Minibinder design against a Flavobacteriaceae lipocalin family protein

A tyrosine on one of the target's strands stands out at this site, with side chains from two binder helices gathered around its ring. The target is a lipocalin family protein from Flavobacteriaceae, and the binder is a 69-residue helical minibinder. All structures and effects on binding here are computed predictions, not measurements.

Target sequence: MKTLKLITLSLLFSITFFSCESDDDSSSSEPTTQELLAHKWFIKSVKPVGNPVHVNNDCEATSYYDFKSDGTFITDTFYINSVTNECLSGGYYEGTYTLLDNNETIHVTLGSVSGNYTITAISTSELILTAPGEFVFFR

Starting binder: MTPEELAKKIIKIGKEQGESKVAILMNFQYYGIAAEDPELYEEYRELFPEVKEAIKKILEEEEKEEENQ

This is the structural model for those sequences.
């Protein structure tokens, strides 16, 4: 009964394919770029073009980009005032953002100033943008 | 220096290094860090909000003129 053995072999092959299909289902549960980005991101370090990497101190590391899910972009920059030695907000701005170029580019607008960031890395814990100076964020 | 004079110097530096306008506005505090321009580093930390706003206004004027050309 060779036909019965072929059916049994096909069932084993189907089990193997079922396992592969389960792995394919994990891609539908992966967060989109928008879902990863739509978070408040603190600035860990920056590397302006032609400058060394600057690792933010505790005050500077409270500076952030906040990408809201509705397309609102909020940013604030914190600095230590050289006269008072206080950590102060020095640049709260509200604007908008959109994702372009197959989600590889963030276009931001702050009033009449606009520009593009390239997303070079994004995860649940790290964001790296370039414009072309590099910004490294944590959340 | 006035905030406007600082802003013009910072924008000049950022453009010479090929930074975008948004990168200049958001990164200016890291230009000329200590080793390259310590005087600039101290001045903008005293006048930080004023310098940042002056940078934004100058860049907005530039965007407006580019759109009208």
């Amino acid at each position: 009964m060779k036909t019965l053995k072929l059916i049994t072999l096909s069932l084993l092959f189907s089990i193997t394919f079922f396992s592969c299909e389960s792995d394919d289902d994990s891609s539908s549960s992966e967060p989109t770029t928008q879902e990863l980005l739509a978070h408040k991101w603190f600035i860990k370090s920056v590397k302006p073009v032609g400058n060394p990497v600057h690792v933010n101190n505790d005050c500077e590391a409270t500076s952030y980009y906040d990408f809201k899910s509705d397309g609102t972009f909020i940013t604030d920059t914190f600095y230590i005032n050289s006269v008072t030695n206080e950590c102060l907000s020095g640049g709260y701005y509200e604007g908008t953002y959109t994702l372009l170029d197959n989600n590889e580019t963030i276009h931001v607008t702050l009033g009449s100033v606009s520009g593009n960031y390239t997303i070079t890395a994004i995860s649940t814990s790290e964001l790296i943008l370039t414009a072309p100076g590099e910004f490294v964020f944590f959340r | 220096m006035t905030p406007e004079e600082l802003a013009k110097k910072i924008i000049k530096i950022g453009k010479e290094q090929g930074e975008s306008k948004v990168a200049i506005l958001m990164n200016f505090q890291y230009y000329g860090i200590a080793a390259e321009d310590p005087e600039l580093y101290e001045e903008y930390r005293e006048l930080f909000p004023e310098v940042k706003e002056a940078i934004k206004k100058i860049l907005e004027e530039e965007e407006k003129e580019e759109e009208n050309q």

That tyrosine is target Y93, met by binder helices 2 and 3. Helix 2 also lies against target F135, and its flanking loops reach target P48, V49 and A131. Each mutant is made from the running best, initially the starting binder.

The first mutant is N27→Q + F48→L. Binder N27, in helix 2, rests on target F135, and F48, in helix 3, covers target T77, Y79 and G90. Against the running best, the pair likely ties on predicted binding and is not kept. Q27 adds target V46, P48, G133 and a hydrogen bond to the E134 backbone, while L48 loses target T77. Gain and loss may cancel.

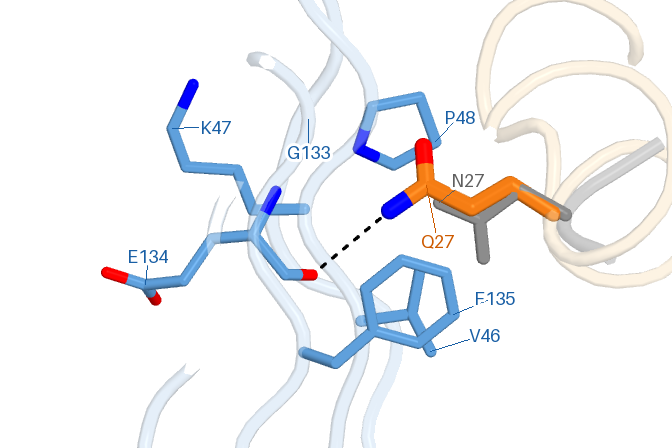
N27→Q near target V46, P48, E134 and F135, with the old side chain gray, the new one orange and target residues blue. The close-ups each come from a single predicted structure, whose polar contacts are dashed; the discussion ignores those that don't recur across predictions.

N27→S + K52→R shortens the residue on target F135 and replaces a helix 3 lysine lying against target G91 and Y93. Once these are introduced, the binder is predicted to be neither tighter nor weaker, so the start stays. S27 still touches F135, and R52 hydrogen bonds to target T77 and the G91 backbone, apparently for little net gain.

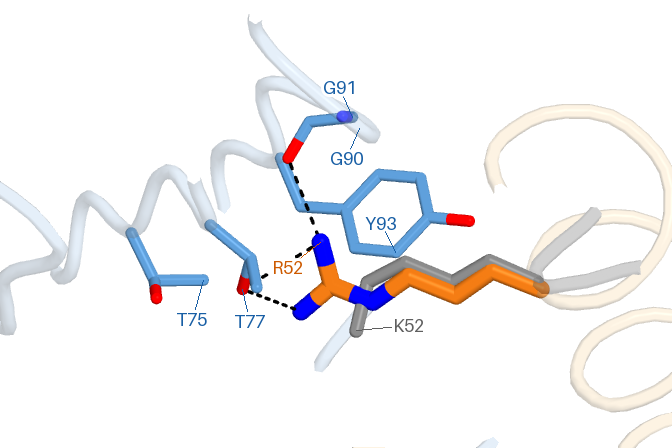
K52→R near target T77, G91 and Y93.

N27→Q + E42→K changes the neighbor of target F135 along with a helix 3 glutamate that grazes target S82. Applied to this binder, the pair yields a tighter predicted binder and becomes the running best. Q27 again reaches target V46, P48, G133 and the E134 backbone, and the backbones of binder K42 and G32 bond to target S82 and N51, respectively. Glutamine's extra reach may pay off with binder F48 intact, but neither mutation is tested alone.

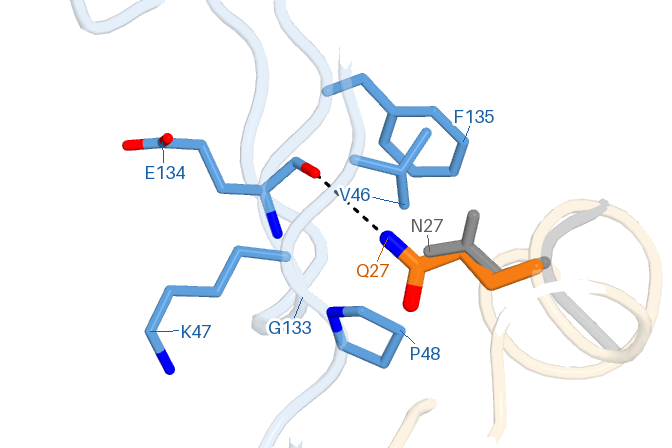
N27→Q near target V46, P48, G133, E134 and F135.

In V22→S + E60→H, the helix 2 valine sits on target G115 and Y117, and the helix 3 glutamate lies along target S112 and V113, bonding to the S112 backbone. The prediction is a large regression from the running best. S22 touches target S114 instead, H60 bonds to S112, and binder S20 and A23 lose contacts with target A131. Removing a nonpolar anchor may unseat the start of helix 2.

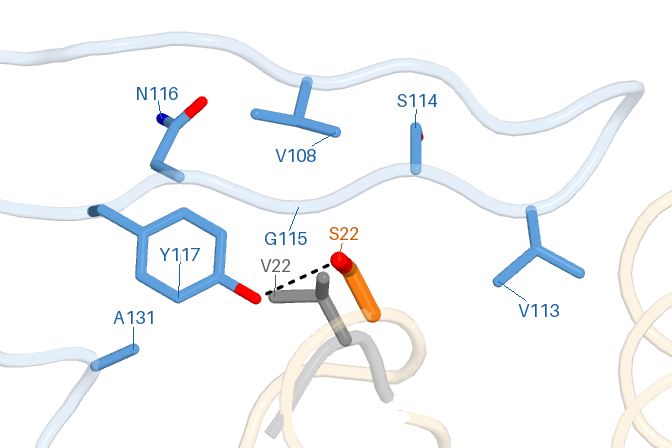
V22→S near target S114, G115 and Y117.

Q17→M + Q29→N replaces a helix 1 glutamine against target V49 and a loop glutamine that brushes target T77. Against the running best, it likely wins on predicted binding, and both mutations are carried forward. M17 settles on target P48, while N29 only skims target E60. A flexible nonpolar chain suits a proline ring, which could explain the gain, though N29 may contribute.

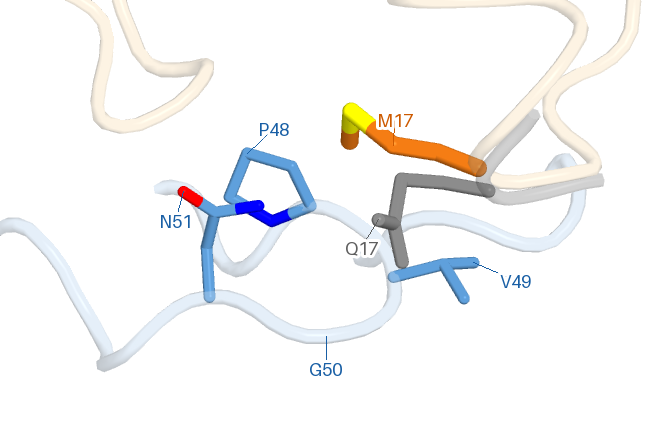
Q17→M near target P48 and V49.

M17→L + E53→Q alters that methionine on target P48 and a helix 3 glutamate hydrogen bonded to target Y93. With both introduced, the binder is expected to become weaker. L17 shifts to target V49, Q53 hardly meets Y93, and binder K42 loses its bond to target S82. Branched leucine may fit the proline less well, and a neutral amide is a poorer acceptor than a carboxylate.

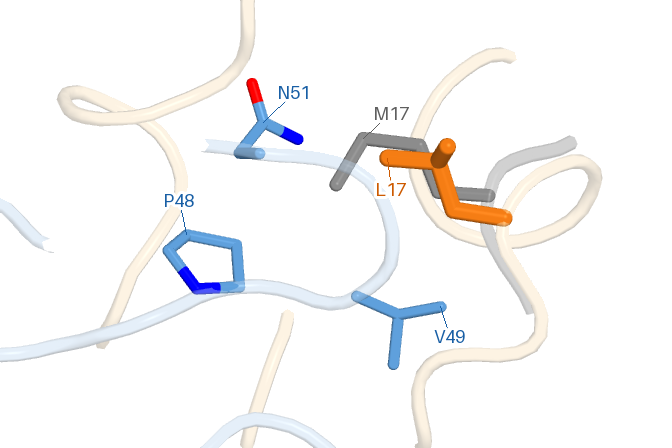
M17→L near target P48, V49 and N51.

R45→A + E60→D trims two helix 3 residues that bond to the target backbone, at I80 and S112 respectively. This yields a looser binder in the model. D60 still bonds to the backbone of target S112 and adds V113, but A45 makes only glancing contact and the binder K42 bond disappears. Losing arginine's long reach to the target backbone is a plausible cause.

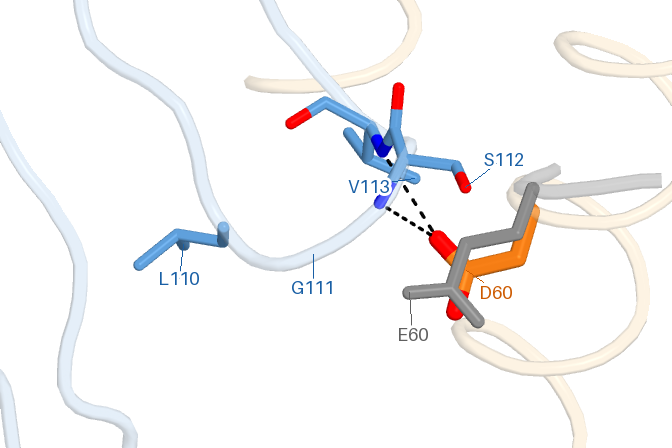
Binder E60→D near target S112 and V113.

G32→R + L59→I involves a loop glycine whose backbone bonds to target N51 and a helix 3 leucine at the fringe of target V113. The computed result is a regression from the running best. R32 keeps the bond and leans on N51, and I59 closes onto V113, while binder K42 lets go of target S82. These contacts do not clearly explain the result.

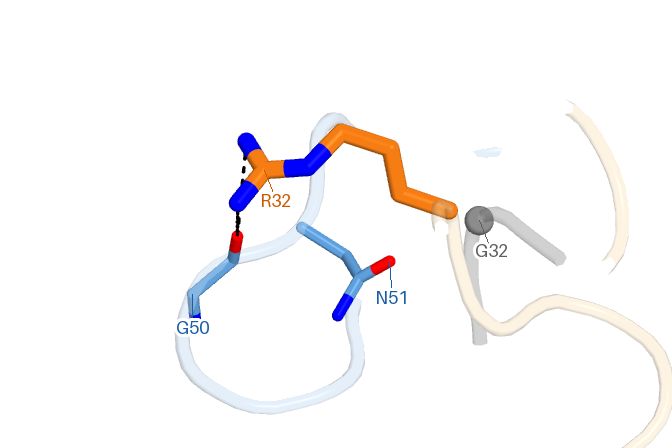
G32→R near target G50 and N51.

Y30→K + L59→F changes the same leucine and a loop tyrosine that lies across target V46, P48 and H54 and hydrogen bonds to target N56. Against the running best, it likely loses on predicted binding. K30 forms a salt bridge with target E60 but gives up P48 and N56, and F59 rests on target V113. The charge pair seems a poor substitute for the tyrosine's ring and hydroxyl.

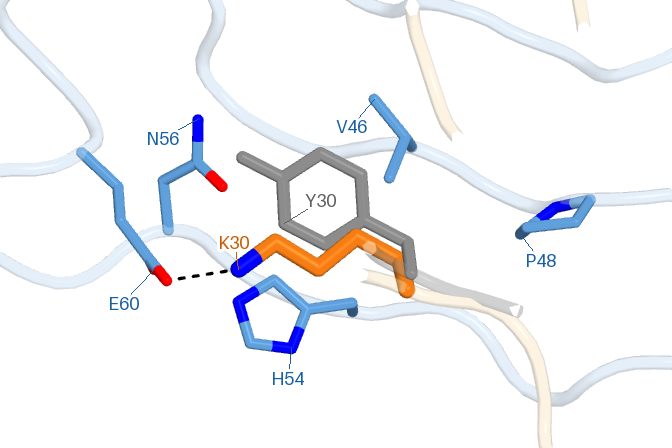
Y30→K near target V46, H54, N56 and E60.

M17→A + L25→F shrinks the residue on target P48 and enlarges a helix 2 leucine on target Y93. Once they are in place, predicted binding weakens. A17 touches target V49 instead, and F25 adds target L110, but binder Q27 loses target G133 and E134, and binder Y30 loses target V46. Either the vacancy or the added bulk may shift the binder.

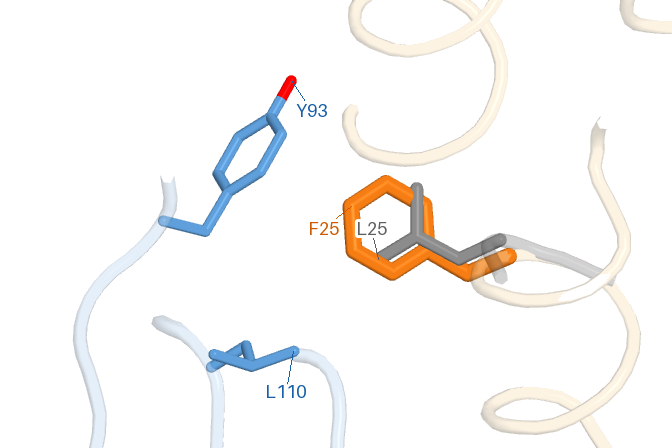
L25→F near target Y93 and L110.

Y30→F + K42→E removes the hydroxyl from the tyrosine bonded to target N56 and reverts the lysine whose backbone bonds to target S82. Applied together, they yield a looser predicted binder. F30 contacts target V46, H54 and E60 but not P48 or N56, and E42 scarcely reaches S82. Either missing hydrogen bond could be responsible.

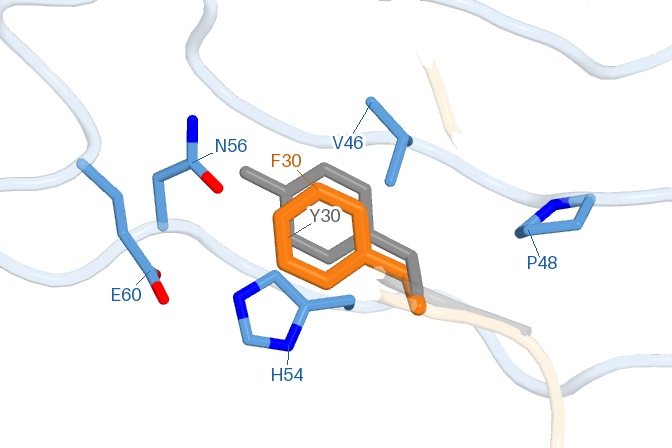
Y30→F near target V46, H54, N56 and E60.

K42→R + E53→F replaces the hydrogen bond partners of target S82 and Y93. The modelled outcome is a step down from the running best. Both new residues only graze those partners, and binder L25 comes off Y93. Positive charge alone may not be enough at position 42, and phenylalanine has no oxygen to accept a bond from the tyrosine hydroxyl.

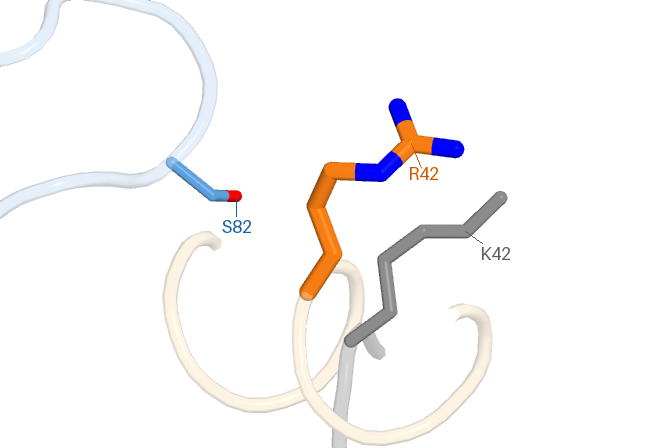
K42→R near target S82.

E19→R + F48→M changes a loop glutamate bonded to the backbone of target V49 and G133, plus the ring over target T77, Y79 and G90. Against the running best, the mutant is predicted to lose on binding. R19 makes neither bond, neighboring S20 loses its bonds to target A131, and M48 misses T77. Backbone amide hydrogens suit a carboxylate, so reversing the charge probably dislodges this binder loop.

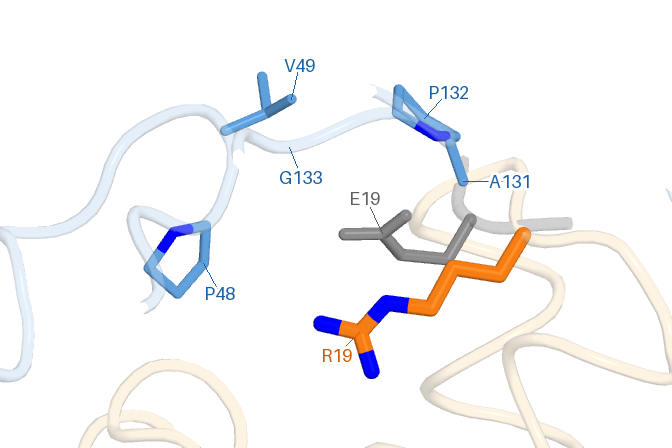
E19→R near target V49, A131 and G133.

Y30→L + K52→I swaps the tyrosine on target V46, P48, H54 and N56, and the lysine that now bonds to target T77 while lying on G91 and Y93. With these introduced, the binder is predicted to become far weaker. L30 merely brushes target Y79, I52 touches only target G90, and binder Q27 and Y31 also lose contacts. The shorter, branched chains seem unable to span either patch.

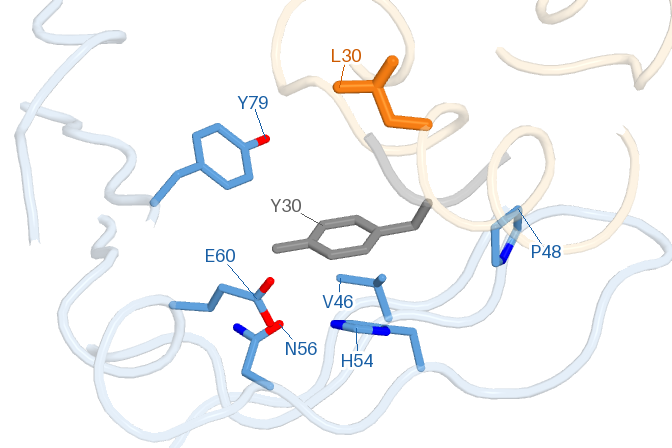
Y30→L near target V46, P48, H54, N56 and Y79.

Y31→R + E46→D replaces a loop tyrosine on target P48 and a helix 3 glutamate against target V83. The pair yields a looser binder in the prediction. R31 finds no stable partner, D46 trades V83 for a bond to target S82, and binder K42 and R45 lose bonds to target S82 and I80. The new bond probably cannot repay these losses and that of the ring on proline.

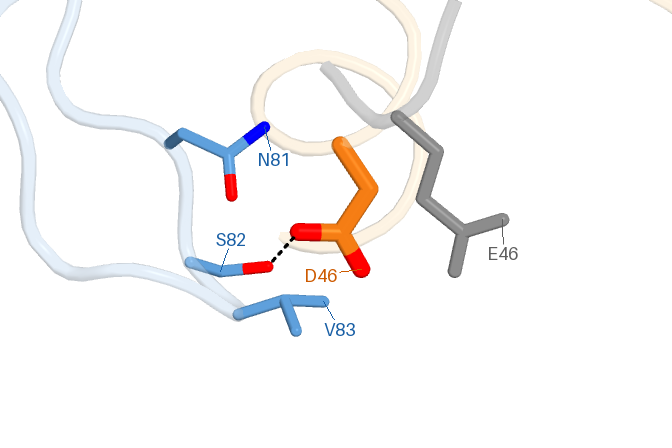
E46→D near target N81, S82 and V83.

M17→L + E60→M alters the methionine on target P48 and the glutamate bonded to the target S112 backbone. The computed outcome is a large regression. Both new side chains make only marginal contact, binder Y30 switches its bond from target N56 to target E60, and the binder K42 bond goes. Methionine cannot match a carboxylate's hydrogen bonding, and loosening two separate patches may compound the cost.

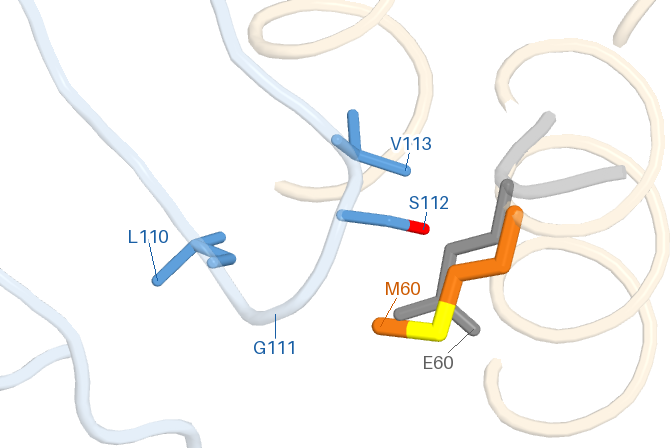
Binder E60→M near target L110, S112 and V113.

K42→Y + L59→K changes the lysine bonded through its backbone to target S82 and the leucine that skims target V113. Against the running best, it likely loses heavily on predicted binding. The binder can no longer be placed reliably on the target, so there are no contacts to explain why.

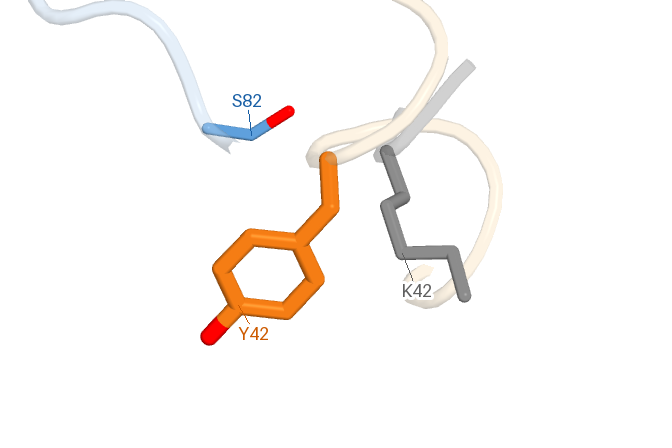
K42→Y near target S82, with the mutant laid onto the earlier design's pose.

S20→Y + E53→V replaces a loop serine, bonded by both backbone and side chain to the target A131 backbone, and the glutamate bonded to target Y93. Once both are made, expected binding becomes much weaker. Y20 keeps the backbone bond but not the side-chain one, V53 hardly reaches Y93, and binder M26 slides from target F135 toward F73 and L110. The bulky ring may push helix 2 out of place.

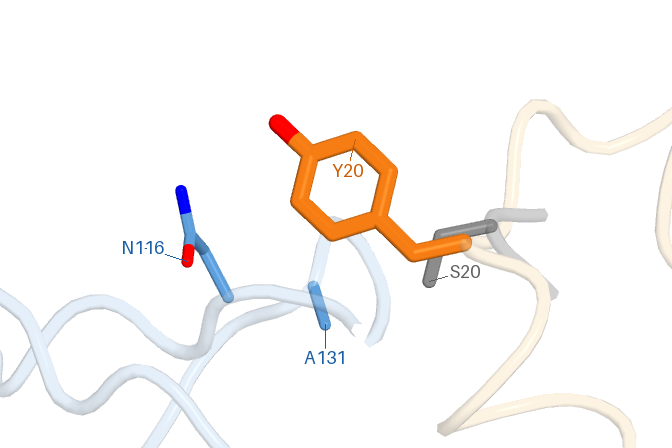
S20→Y near target N116 and A131.

K52→M + K56→F exchanges two helix 3 lysines flanking target Y93, the first bonded to target T77 and the second touching target L110. Applied to this binder, they yield looser predicted binding. M52 retains packing without the bond, and F56 adds target V113, but binder L25 and E53 lose hold of Y93. Extra nonpolar surface apparently does not make up for the disturbed arrangement around that ring.

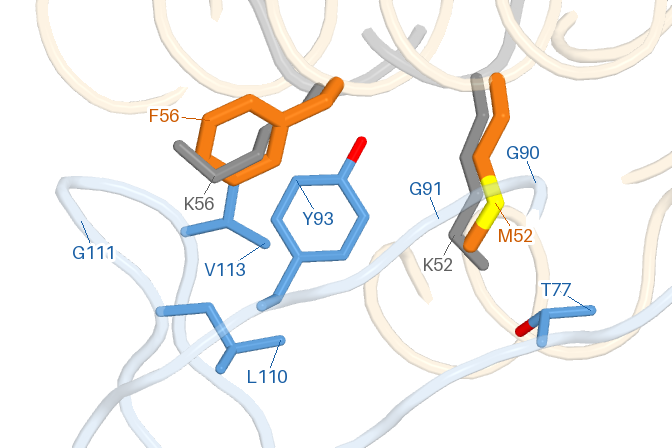
K52→M + K56→F near target T77, Y93, L110 and V113.

The best design overall carries Q17→M + N27→Q + Q29→N + E42→K. It is predicted to bind far better than the start, with a confidently modelled interface.

Final binder: MTPEELAKKIIKIGKEMGESKVAILMQFNYYGIAAEDPELYKEYRELFPEVKEAIKKILEEEEKEEENQ

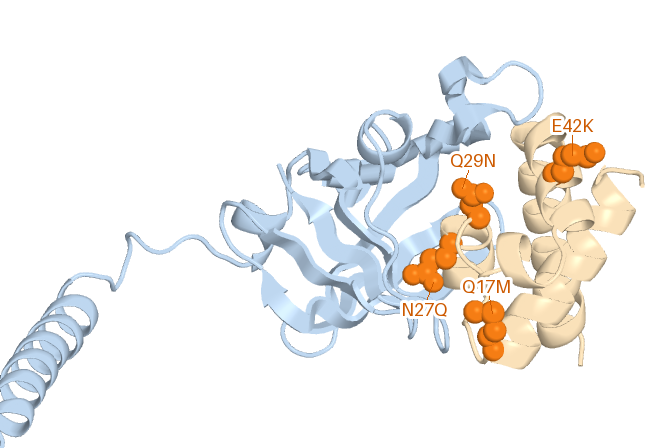
The final complex, with the target pale blue, the binder pale orange and side chains that differ from the start as orange spheres.

Because every mutation came paired, the preferences of single positions are inferences. Around target V46, P48 and F135, the predictions favor nonpolar cover with well-placed hydrogen bonds: methionine at binder position 17, glutamine at 27 reaching the target E134 backbone, and tyrosines at 30 and 31, the former bonded to target N56. Nonpolar binder V22, L25, M26 and F48 lie on the target's strands. Around target Y93, the favored arrangement is an acceptor at binder E53 flanked by long basic chains at 52 and 56, with arginine apparently tolerated at 52.

Along the target's exposed backbone, the predictions favor glutamates at binder 19 and 60, a small serine at 20 and arginine at 45, with lysine at 42 beside target S82. They disfavor mutants that reverse the charge at 19, add bulk at 20, make 22 polar, replace either loop tyrosine, or trade hydrogen-bonding side chains for nonpolar ones, even where new contacts appear.